The binder covers a mostly helical surface of its target, a Rap1a immunity protein domain-containing protein from Rhodopseudomonas palustris. Glycines lie among isoleucines and other nonpolar side chains there, with charged residues nearby. The binder is a 65-residue minibinder with two helices.

Target sequence: MELIVTTNREILMRLYIALSLLGVFNFANPVLAGSEFTGNELLVACNSSDEMVKLVCRKYIAGIAQGMRIGISIAGKNGDCLPDQATETQLTRIAVKFMTEAPEHLHYPAAPIVALGLRSVFKCPTQ

Starting binder: SSERVRRLFRRFFDDLDRDFRKVFDNPDNPEFRDPNNPKRREFRRLFERIYFTFVAVALYFYFFD

Predicted complex (target, then binder):
């Protein structure tokens, strides 16, 4: 569908279609969505010697980073927040460093912690 | 722009698919090609978790900008 081009209707339709095709993710989080990694669990995965577990760590952090880029882009804010050139490895190292240095928050869900850590390094527009 | 959003979406999932294929189509680990292998089911659940986290973060930054 090449004609989904404009304004708020385009944004809403793309989000609606994506959510409909891959299952319902309404505004209320289901209990299964609450099974996200905590910061403690993600940090353990990132420090694992198991290649499969480390791949999960890297891809989870990459997913958070790409979600940030897309959300900011849809909101019409663009700039130097999360440069496209920042590699998954670089983003992973930044997130792991932040989680390691700020253990007081690791009992919370990992996604906000990683997003905060990435924002602290890459200045995102506040408006 | 919608073009940038589409490009970012495609790039992430193409990279994700490529890296997971390296694990599951690795000729040194032919047991991972078996669809009944419990590690494939575990990875499918992890892929779903990654996808839902990606969507949740995009929605968060869209609404909380």
């Amino acid at each position: 569908m090449e004609l989904i081009v404009t304004t708020n209707r385009e944004i809403l339709m793309r989000l609606y279609i994506a959510l409909s095709l891959l299952g319902v993710f309404n505004f209320a989080n289901p209990v299964l969505a609450g099974s996200e990694f905590t910061g403690n669990e993600l940090l353990v995965a990132c420090n694992s010697s198991d290649e499969m577990v480390k791949l999960v760590c890297r891809k989870y952090i990459a997913g958070i980073a790409q979600g940030m880029r897309i959300g900011i882009s849809i909101a019409g804010k663009n700039g130097d927040c999360l440069p496209d050139q920042a590699t998954e490895t670089q983003l992973t190292r930044i997130a792991v460093k932040f989680m390691t240095e700020a253990p007081e928050h690791l009992h919370y869900p990992a996604a906000p912690i990683v997003a905060l850590g990435l924002r602290s390094v890459f200045k995102c527009p506040t408006q | 722009s919608s073009e940038r959003v589409r490009r970012l979406f495609r790039r992430f999932f193409d990279d994700l698919d490529r890296d997971f294929r390296k694990v599951f189509d690795n000729p040194d680990n032919p047991e991972f090609r078996d669809p009944n292998n419990p590690k494939r089911r575990e990875f499918r659940r992890l892929f779903e978790r990654i996808y839902f986290t990606f969507v949740a973060v995009a929605l968060y930054f869209y609404f909380f900008d």

All structures and binding effects described here come from computation, and none was measured. Each variant edits the running best, initially the starting binder, and its edits carry forward only if it improves on that design.

Is binding to the target preserved in the Val57→Asn variant?

Prediction: Yes, essentially preserved. In the binder's second helix, Val57 rests against target Ile64, Gly67 and Met68. Asparagine keeps the first two contacts and loses Met68, which suggests that the site tolerates a compact polar side chain. With nothing gained, valine stays.

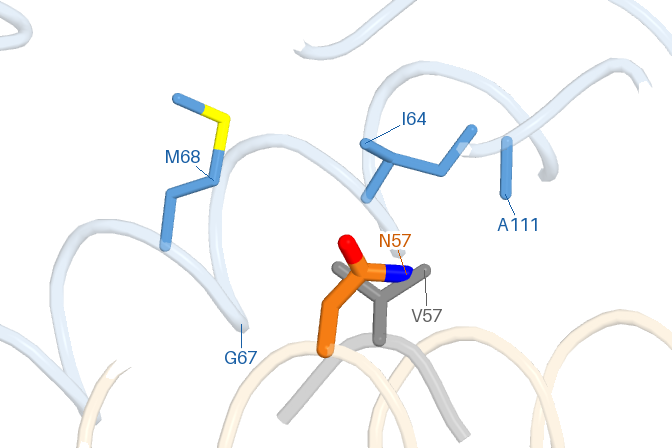
Val57→Asn beside target Ile64, Gly67 and Met68, with the old side chain gray, the new one orange and target residues blue. Each close-up shows one of several predicted models, with close polar atoms joined by dashes; the text counts only contacts that most of the models share.

What happens to affinity when Phe32→Leu, Phe63→Leu and Asp65→Ala are introduced into the binder?

Prediction: Affinity rises, and this becomes the running best. Loop position 32 gives up its contact with target Met52, while position 63 has no lasting partner either way. Terminal Asp65 made a backbone hydrogen bond to target Lys77, whereas alanine only brushes that residue and its surroundings. These contacts do not explain the gain, and no single edit can be credited.

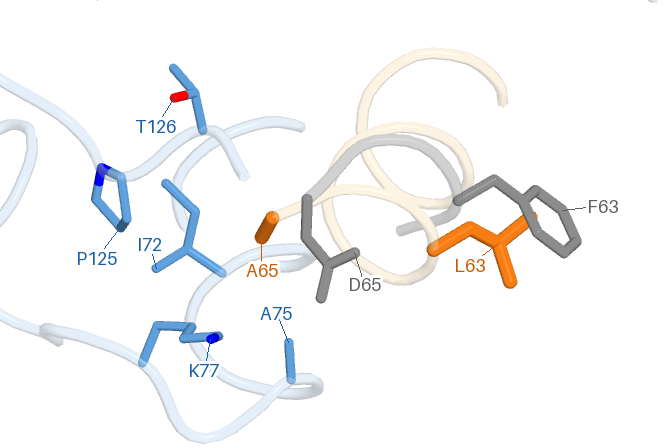
Asp65→Ala and Phe63→Leu, with target Ile72, Ala75, Lys77 and Pro125.

After Val5→Phe, does the binder bind the target more or less avidly?

Prediction: Far less avidly, it seems. Val5, early in the first helix, sits against target Ile74. The variant cannot be placed reliably on the target, so its contacts are unknown, but an aromatic ring may be too bulky here.

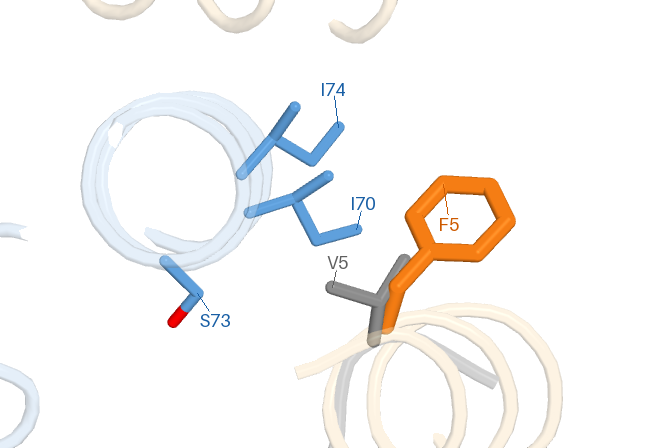
Val5→Phe laid onto the earlier design's pose, near target Ile70, Ser73 and Ile74.

Does Leu59→Met weaken or strengthen binding to the target?

Prediction: Neither; it's steady. The binder's Leu59, in the second helix, makes no consistent contact, while the longer methionine reaches target Leu21. That extra nonpolar contact apparently adds little, and leucine is kept.

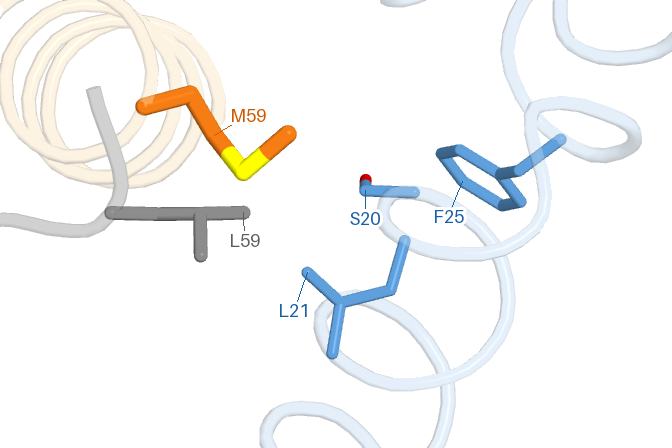
Leu59→Met, with target Ser20, Leu21 and Phe25.

Is binding preserved in the variant with Phe43→Asp, Arg49→Phe and Phe64→Tyr?

Prediction: No, it's greatly reduced, and no dependable binding arrangement emerges. Along the second helix, Phe43 covered target Met52 and Val56, Arg49 hydrogen-bonded to the backbone of target Ser35, and Phe64 only grazed the target's tail. Placing a charge on a nonpolar patch and removing a hydrogen bond donor could both be costly, though their effects cannot be separated.

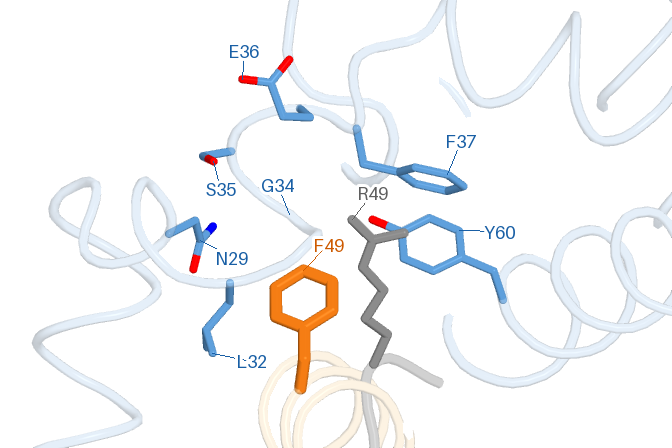
Arg49→Phe, with target Gly34, Ser35, Glu36 and Phe37.

What happens to affinity when Arg11→Asn is introduced?

Prediction: Affinity rises, and the edit joins the running best. Arg11, in the first helix, only skimmed target Asp84, and asparagine has no regular partner on the target. The contacts leave this improvement unexplained.

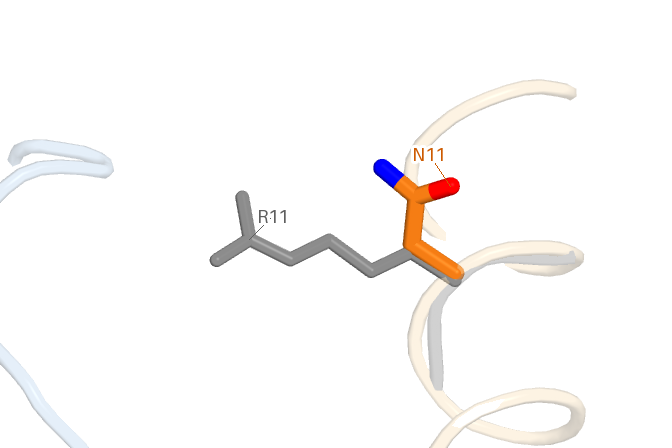
Arg11→Asn, with the old binder laid onto the new pose and no target residue close enough to draw.

After Phe9→Gln, Asp14→Tyr and Ala65→Gln, does the binder bind more or less avidly?

Prediction: Much less avidly, it seems. Phe9 lay against target Ile70, which glutamine hardly reaches. Position 14 stays off the interface, and Gln65 loses the backbone hydrogen bond to target Lys77 that Ala65 makes in the running best. Binder Leu8 and Phe61 also lose their packing against target Gln66 and Ala115, respectively. Poorer nonpolar coverage of Ile70 is one plausible contributor.

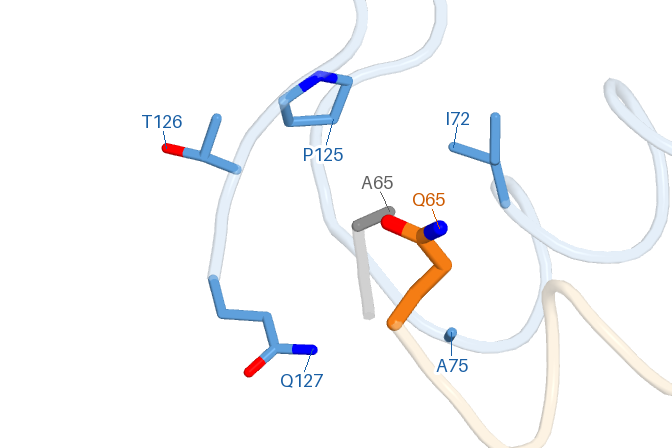
Ala65→Gln, with target Ile72, Ala75, Pro125 and Thr126.

Does Ile50→Met weaken or strengthen binding?

Prediction: Weakens, by a wide margin. From the middle of the second helix, both side chains meet target Lys59 and Tyr60. Elsewhere, binder Ala58 gains target Ile70 while binder Phe61 loses target Ala115. Such modest changes hardly account for the drop, though branched isoleucine may fill the site more firmly than flexible methionine.

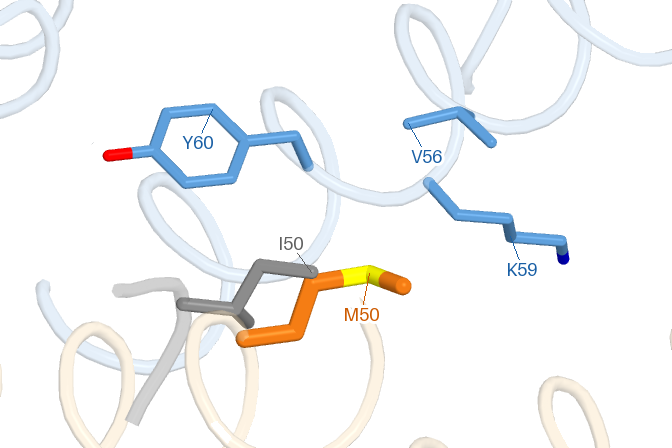
Ile50→Met, with target Val56, Lys59 and Tyr60.

Is binding preserved with Phe12→Gln, Tyr51→Ile and Phe61→Ile?

Prediction: No, it's sharply reduced, leaving the binder's placement uncertain. Phe12 covered target Ala62, Gly63 and Gln66, and Phe61 covered target Met68, Gly71, Ile72 and Ala115. Tyr51 had no stable contact. Because glycine lacks a side chain, it leaves room for a ring to lie against a helix. Losing two such rings is a likely cause, although neither edit is tested alone.

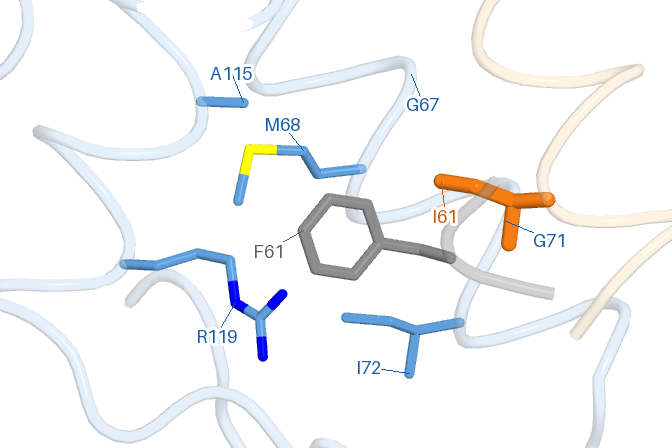
Phe61→Ile, with target Met68, Gly71, Ile72 and Ala115.

What happens to affinity when Val5→Phe is introduced now that the binder carries Asn11?

Prediction: Affinity falls. This time the ring can be placed, keeping valine's contact with target Ile74 and adding target Ile70. Touching more residues need not mean a better fit, and the smaller valine appears to suit this spot in both backgrounds.

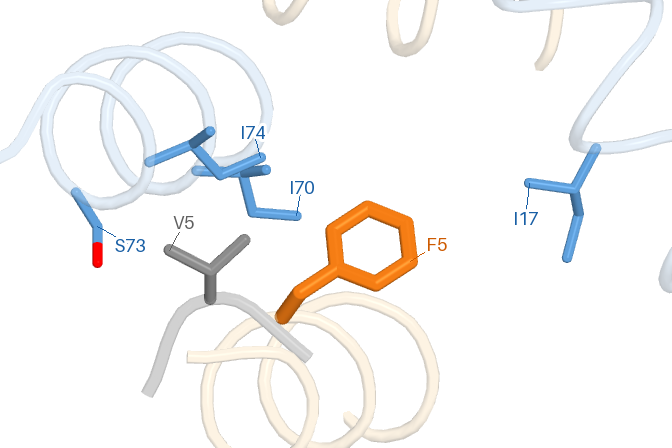
Val5→Phe, with target Ile17, Ile70, Ser73 and Ile74.

After Val57→Ala, does the binder bind more or less avidly?

Prediction: Apparently neither; binding looks unchanged. Like asparagine, alanine keeps target Ile64 and Gly67 but lets go of Met68, and neighboring binder Ala58 picks up target Ile70. Both variants suggest that reaching Met68 from position 57 is dispensable. The running best retains valine.

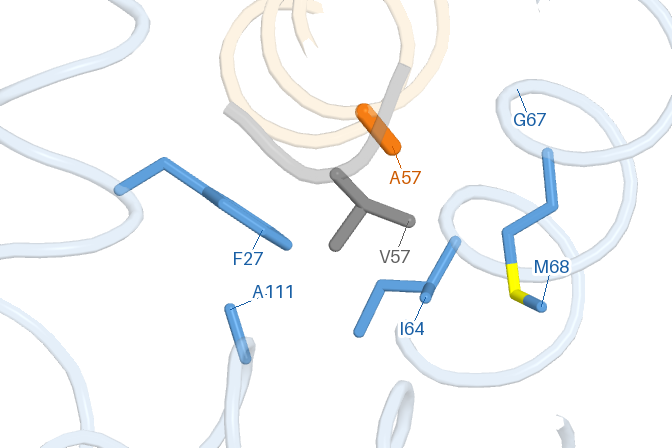
Val57→Ala, with target Ile64, Gly67, Met68 and Ala111.

Do Asp19→Trp, Ile50→Gln and Ala65→Trp weaken or strengthen binding?

Prediction: They weaken it severely, and the modelled complex is too uncertain to read. Asp19, in the first helix, touched target Leu55 and formed a salt bridge with target Lys59. Ile50 leaned on that same lysine and target Tyr60, and Ala65 made its backbone bond to target Lys77. Taking both a charged and a nonpolar partner from Lys59 may matter, as may the bulk of two tryptophans.

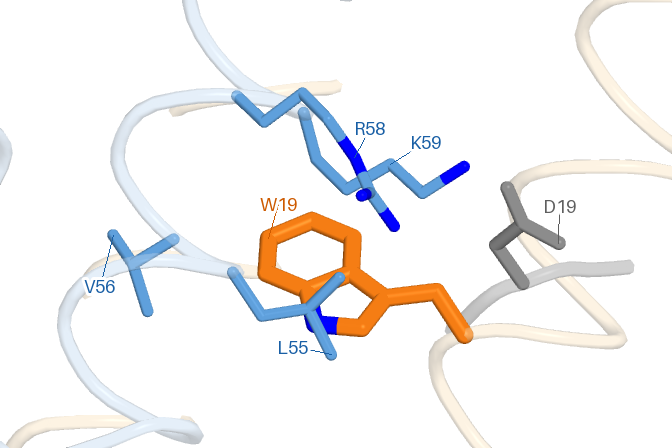
Asp19→Trp, with target Leu55, Val56, Arg58 and Lys59.

Is binding preserved in the variant with Phe9→Ile, Phe13→Tyr and Tyr51→Glu?

Prediction: Preserved and greatly improved, making this the running best. Ile9 maintains the nonpolar contact with target Ile70, while positions 13 and 51 have no persistent target contact before or after. The binder shifts, bringing its Phe47 onto target Leu55 and its Ala58 onto target Ile70. Its Phe12, Phe20 and Leu46 release target Ala62, Leu55 and Val56, respectively. The helices may now be better seated, but which edit is responsible is unresolved.

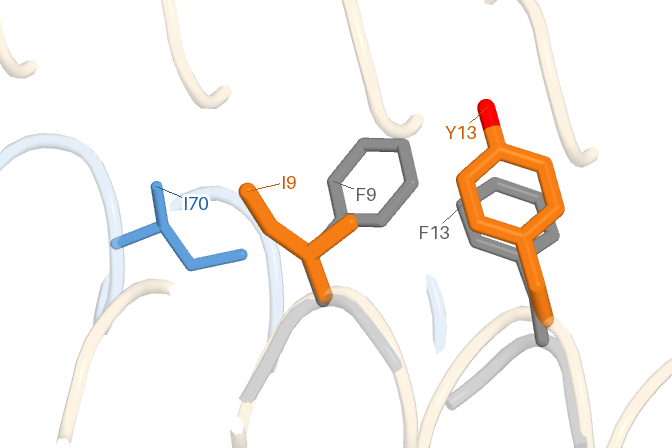
Phe9→Ile and Phe13→Tyr, with target Ile70 and the old binder laid onto the new pose.

What happens to affinity when Thr53→Val is introduced?

Prediction: Affinity falls steeply. At this second-helix position, both side chains contact target Tyr60 and Ile64, yet the binder moves. Its Leu46 trades target Phe37 for Val56, its Phe43 replaces its Phe47 on target Leu55, and its Asp19 gains a salt bridge with target Arg58. Valine has nearly threonine's shape with a methyl in place of the hydroxyl, so that hydroxyl probably matters, although no hydrogen bond from it to the target is seen.

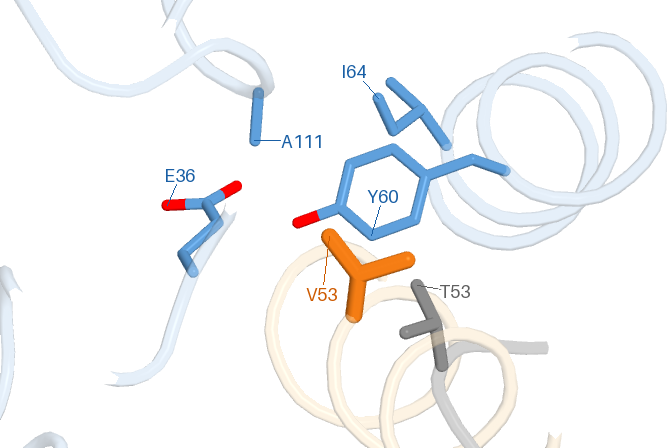
Thr53→Val, with target Glu36, Tyr60, Ile64 and Ala111.

After Thr53→Phe, Phe54→Asp and Phe64→Pro, does the binder bind more or less avidly?

Prediction: Far less avidly, it seems, with no trustworthy fit to the target. Thr53 sat against target Tyr60 and Ile64, Phe54 spanned target Gly63, Gln66, Gly67 and Ile70, and Phe64 lay off the interface. A ring could crowd position 53, aspartate would put a charge on a largely nonpolar surface, and proline could disturb the helix end. Any of these might contribute.

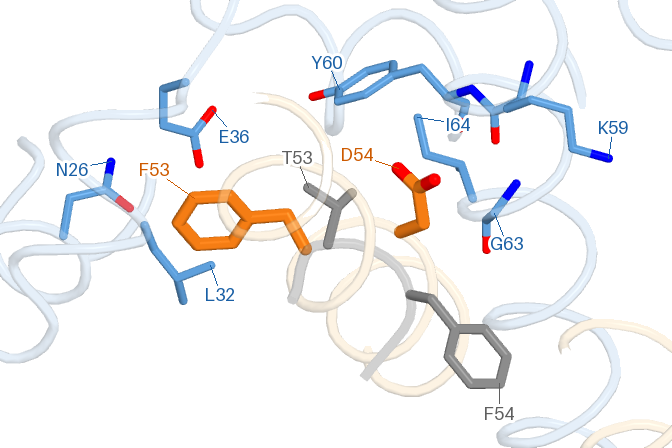
Phe54→Asp and Thr53→Phe laid onto the earlier design's pose, with target Lys59, Tyr60, Gly63 and Ile64.

Do Asp19→Trp, Arg49→Gln and Phe54→Leu weaken or strengthen binding?

Prediction: They weaken it greatly. Trp19 still touches target Leu55 and Lys59 but cannot form the salt bridge. Gln49 loses arginine's hydrogen bonds to the backbone of target Gly34 and Ser35, and Leu54 no longer reaches target Gly63. As the binder shifts, its Phe24 and Lys39 leave target Met52. New links, including binder Arg4 to target Ser73 and binder Asp15 to target Lys59, apparently cannot offset the combined losses.

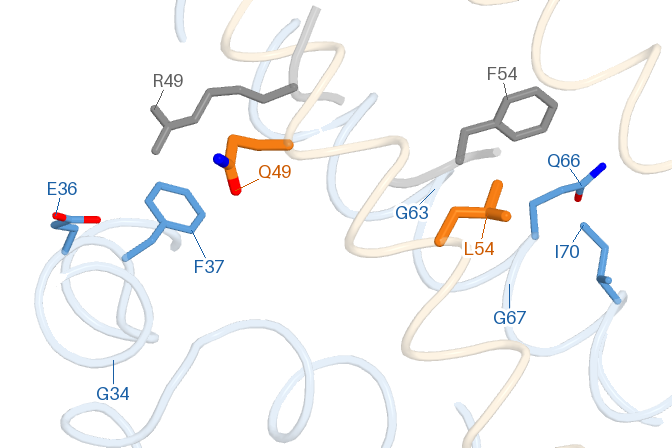
Phe54→Leu and Arg49→Gln, with target Gly34, Phe37, Gly63, Gln66 and Ile70.

Is binding preserved when Ile50→Met is made in the binder carrying Ile9, Tyr13 and Glu51?

Prediction: No, it's again greatly reduced. Methionine keeps target Lys59 and Tyr60 and adds Val56, but the binder repositions. Its Ile9 and Tyr13 gain target Met13 and Arg9, while its Phe47, Thr53 and Phe54 lose target Leu55, Ile64 and Gly63, respectively. The same outcome in two backgrounds suggests that isoleucine's shape matters beyond its nonpolar character.

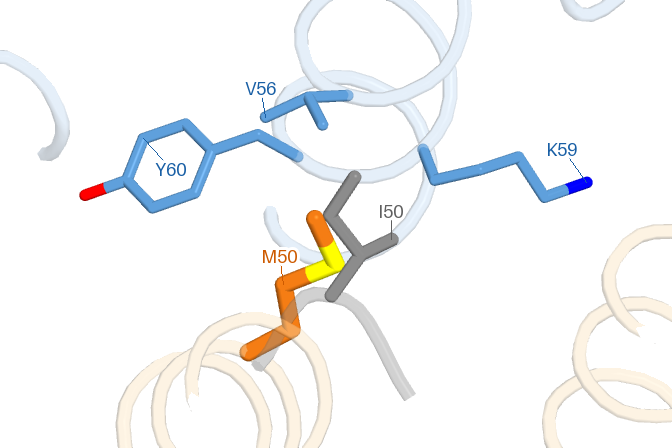
Ile50→Met beside target Val56, Lys59 and Tyr60.

The overall best design carries Phe9→Ile, Arg11→Asn, Phe13→Tyr, Phe32→Leu, Tyr51→Glu, Phe63→Leu and Asp65→Ala. It is predicted to bind far better than the starting binder, with a confidently modelled interface.

Final binder: SSERVRRLIRNFYDDLDRDFRKVFDNPDNPELRDPNNPKRREFRRLFERIEFTFVAVALYFYLFA

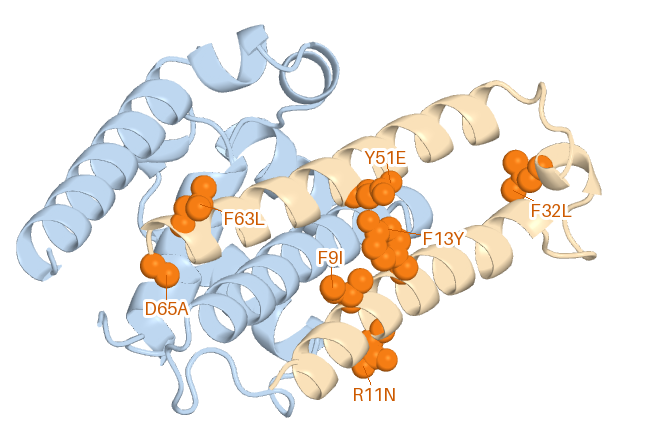
The whole final complex, with the target pale blue, the binder pale orange and side chains that differ from the start as orange spheres.

What does this target want from a binder?

The predictions favor a closely fitted, mostly nonpolar face along the target stretch from Met52 to Ala75. Binder Phe12, Phe54 and Phe61 lay aromatic rings over its glycines, and binder Phe43 covers target Met52 and Val56. Binder Asp19 supplies a negative charge for target Lys59, and binder Arg49 donates hydrogen bonds to the backbone of target Gly34 and Ser35. Support for these six positions comes from their contacts and from combined edits, so their individual importance is inferred.

Single edits speak more directly. In the binder they favor compact valine over phenylalanine at position 5, branched isoleucine over methionine at 50, hydroxyl-bearing threonine over valine at 53, and asparagine over arginine at 11. Position 57 accepts alanine or asparagine, position 59 accepts methionine, and position 9 appears best kept nonpolar against target Ile70.

The predictions argue against replacing the rings at 12, 43, 54 and 61 with polar or smaller residues, and against assuming that a conservative swap or an extra contact will help. The computed gains come from variants that keep this core intact and mostly alter positions at or beyond the edge of the interface.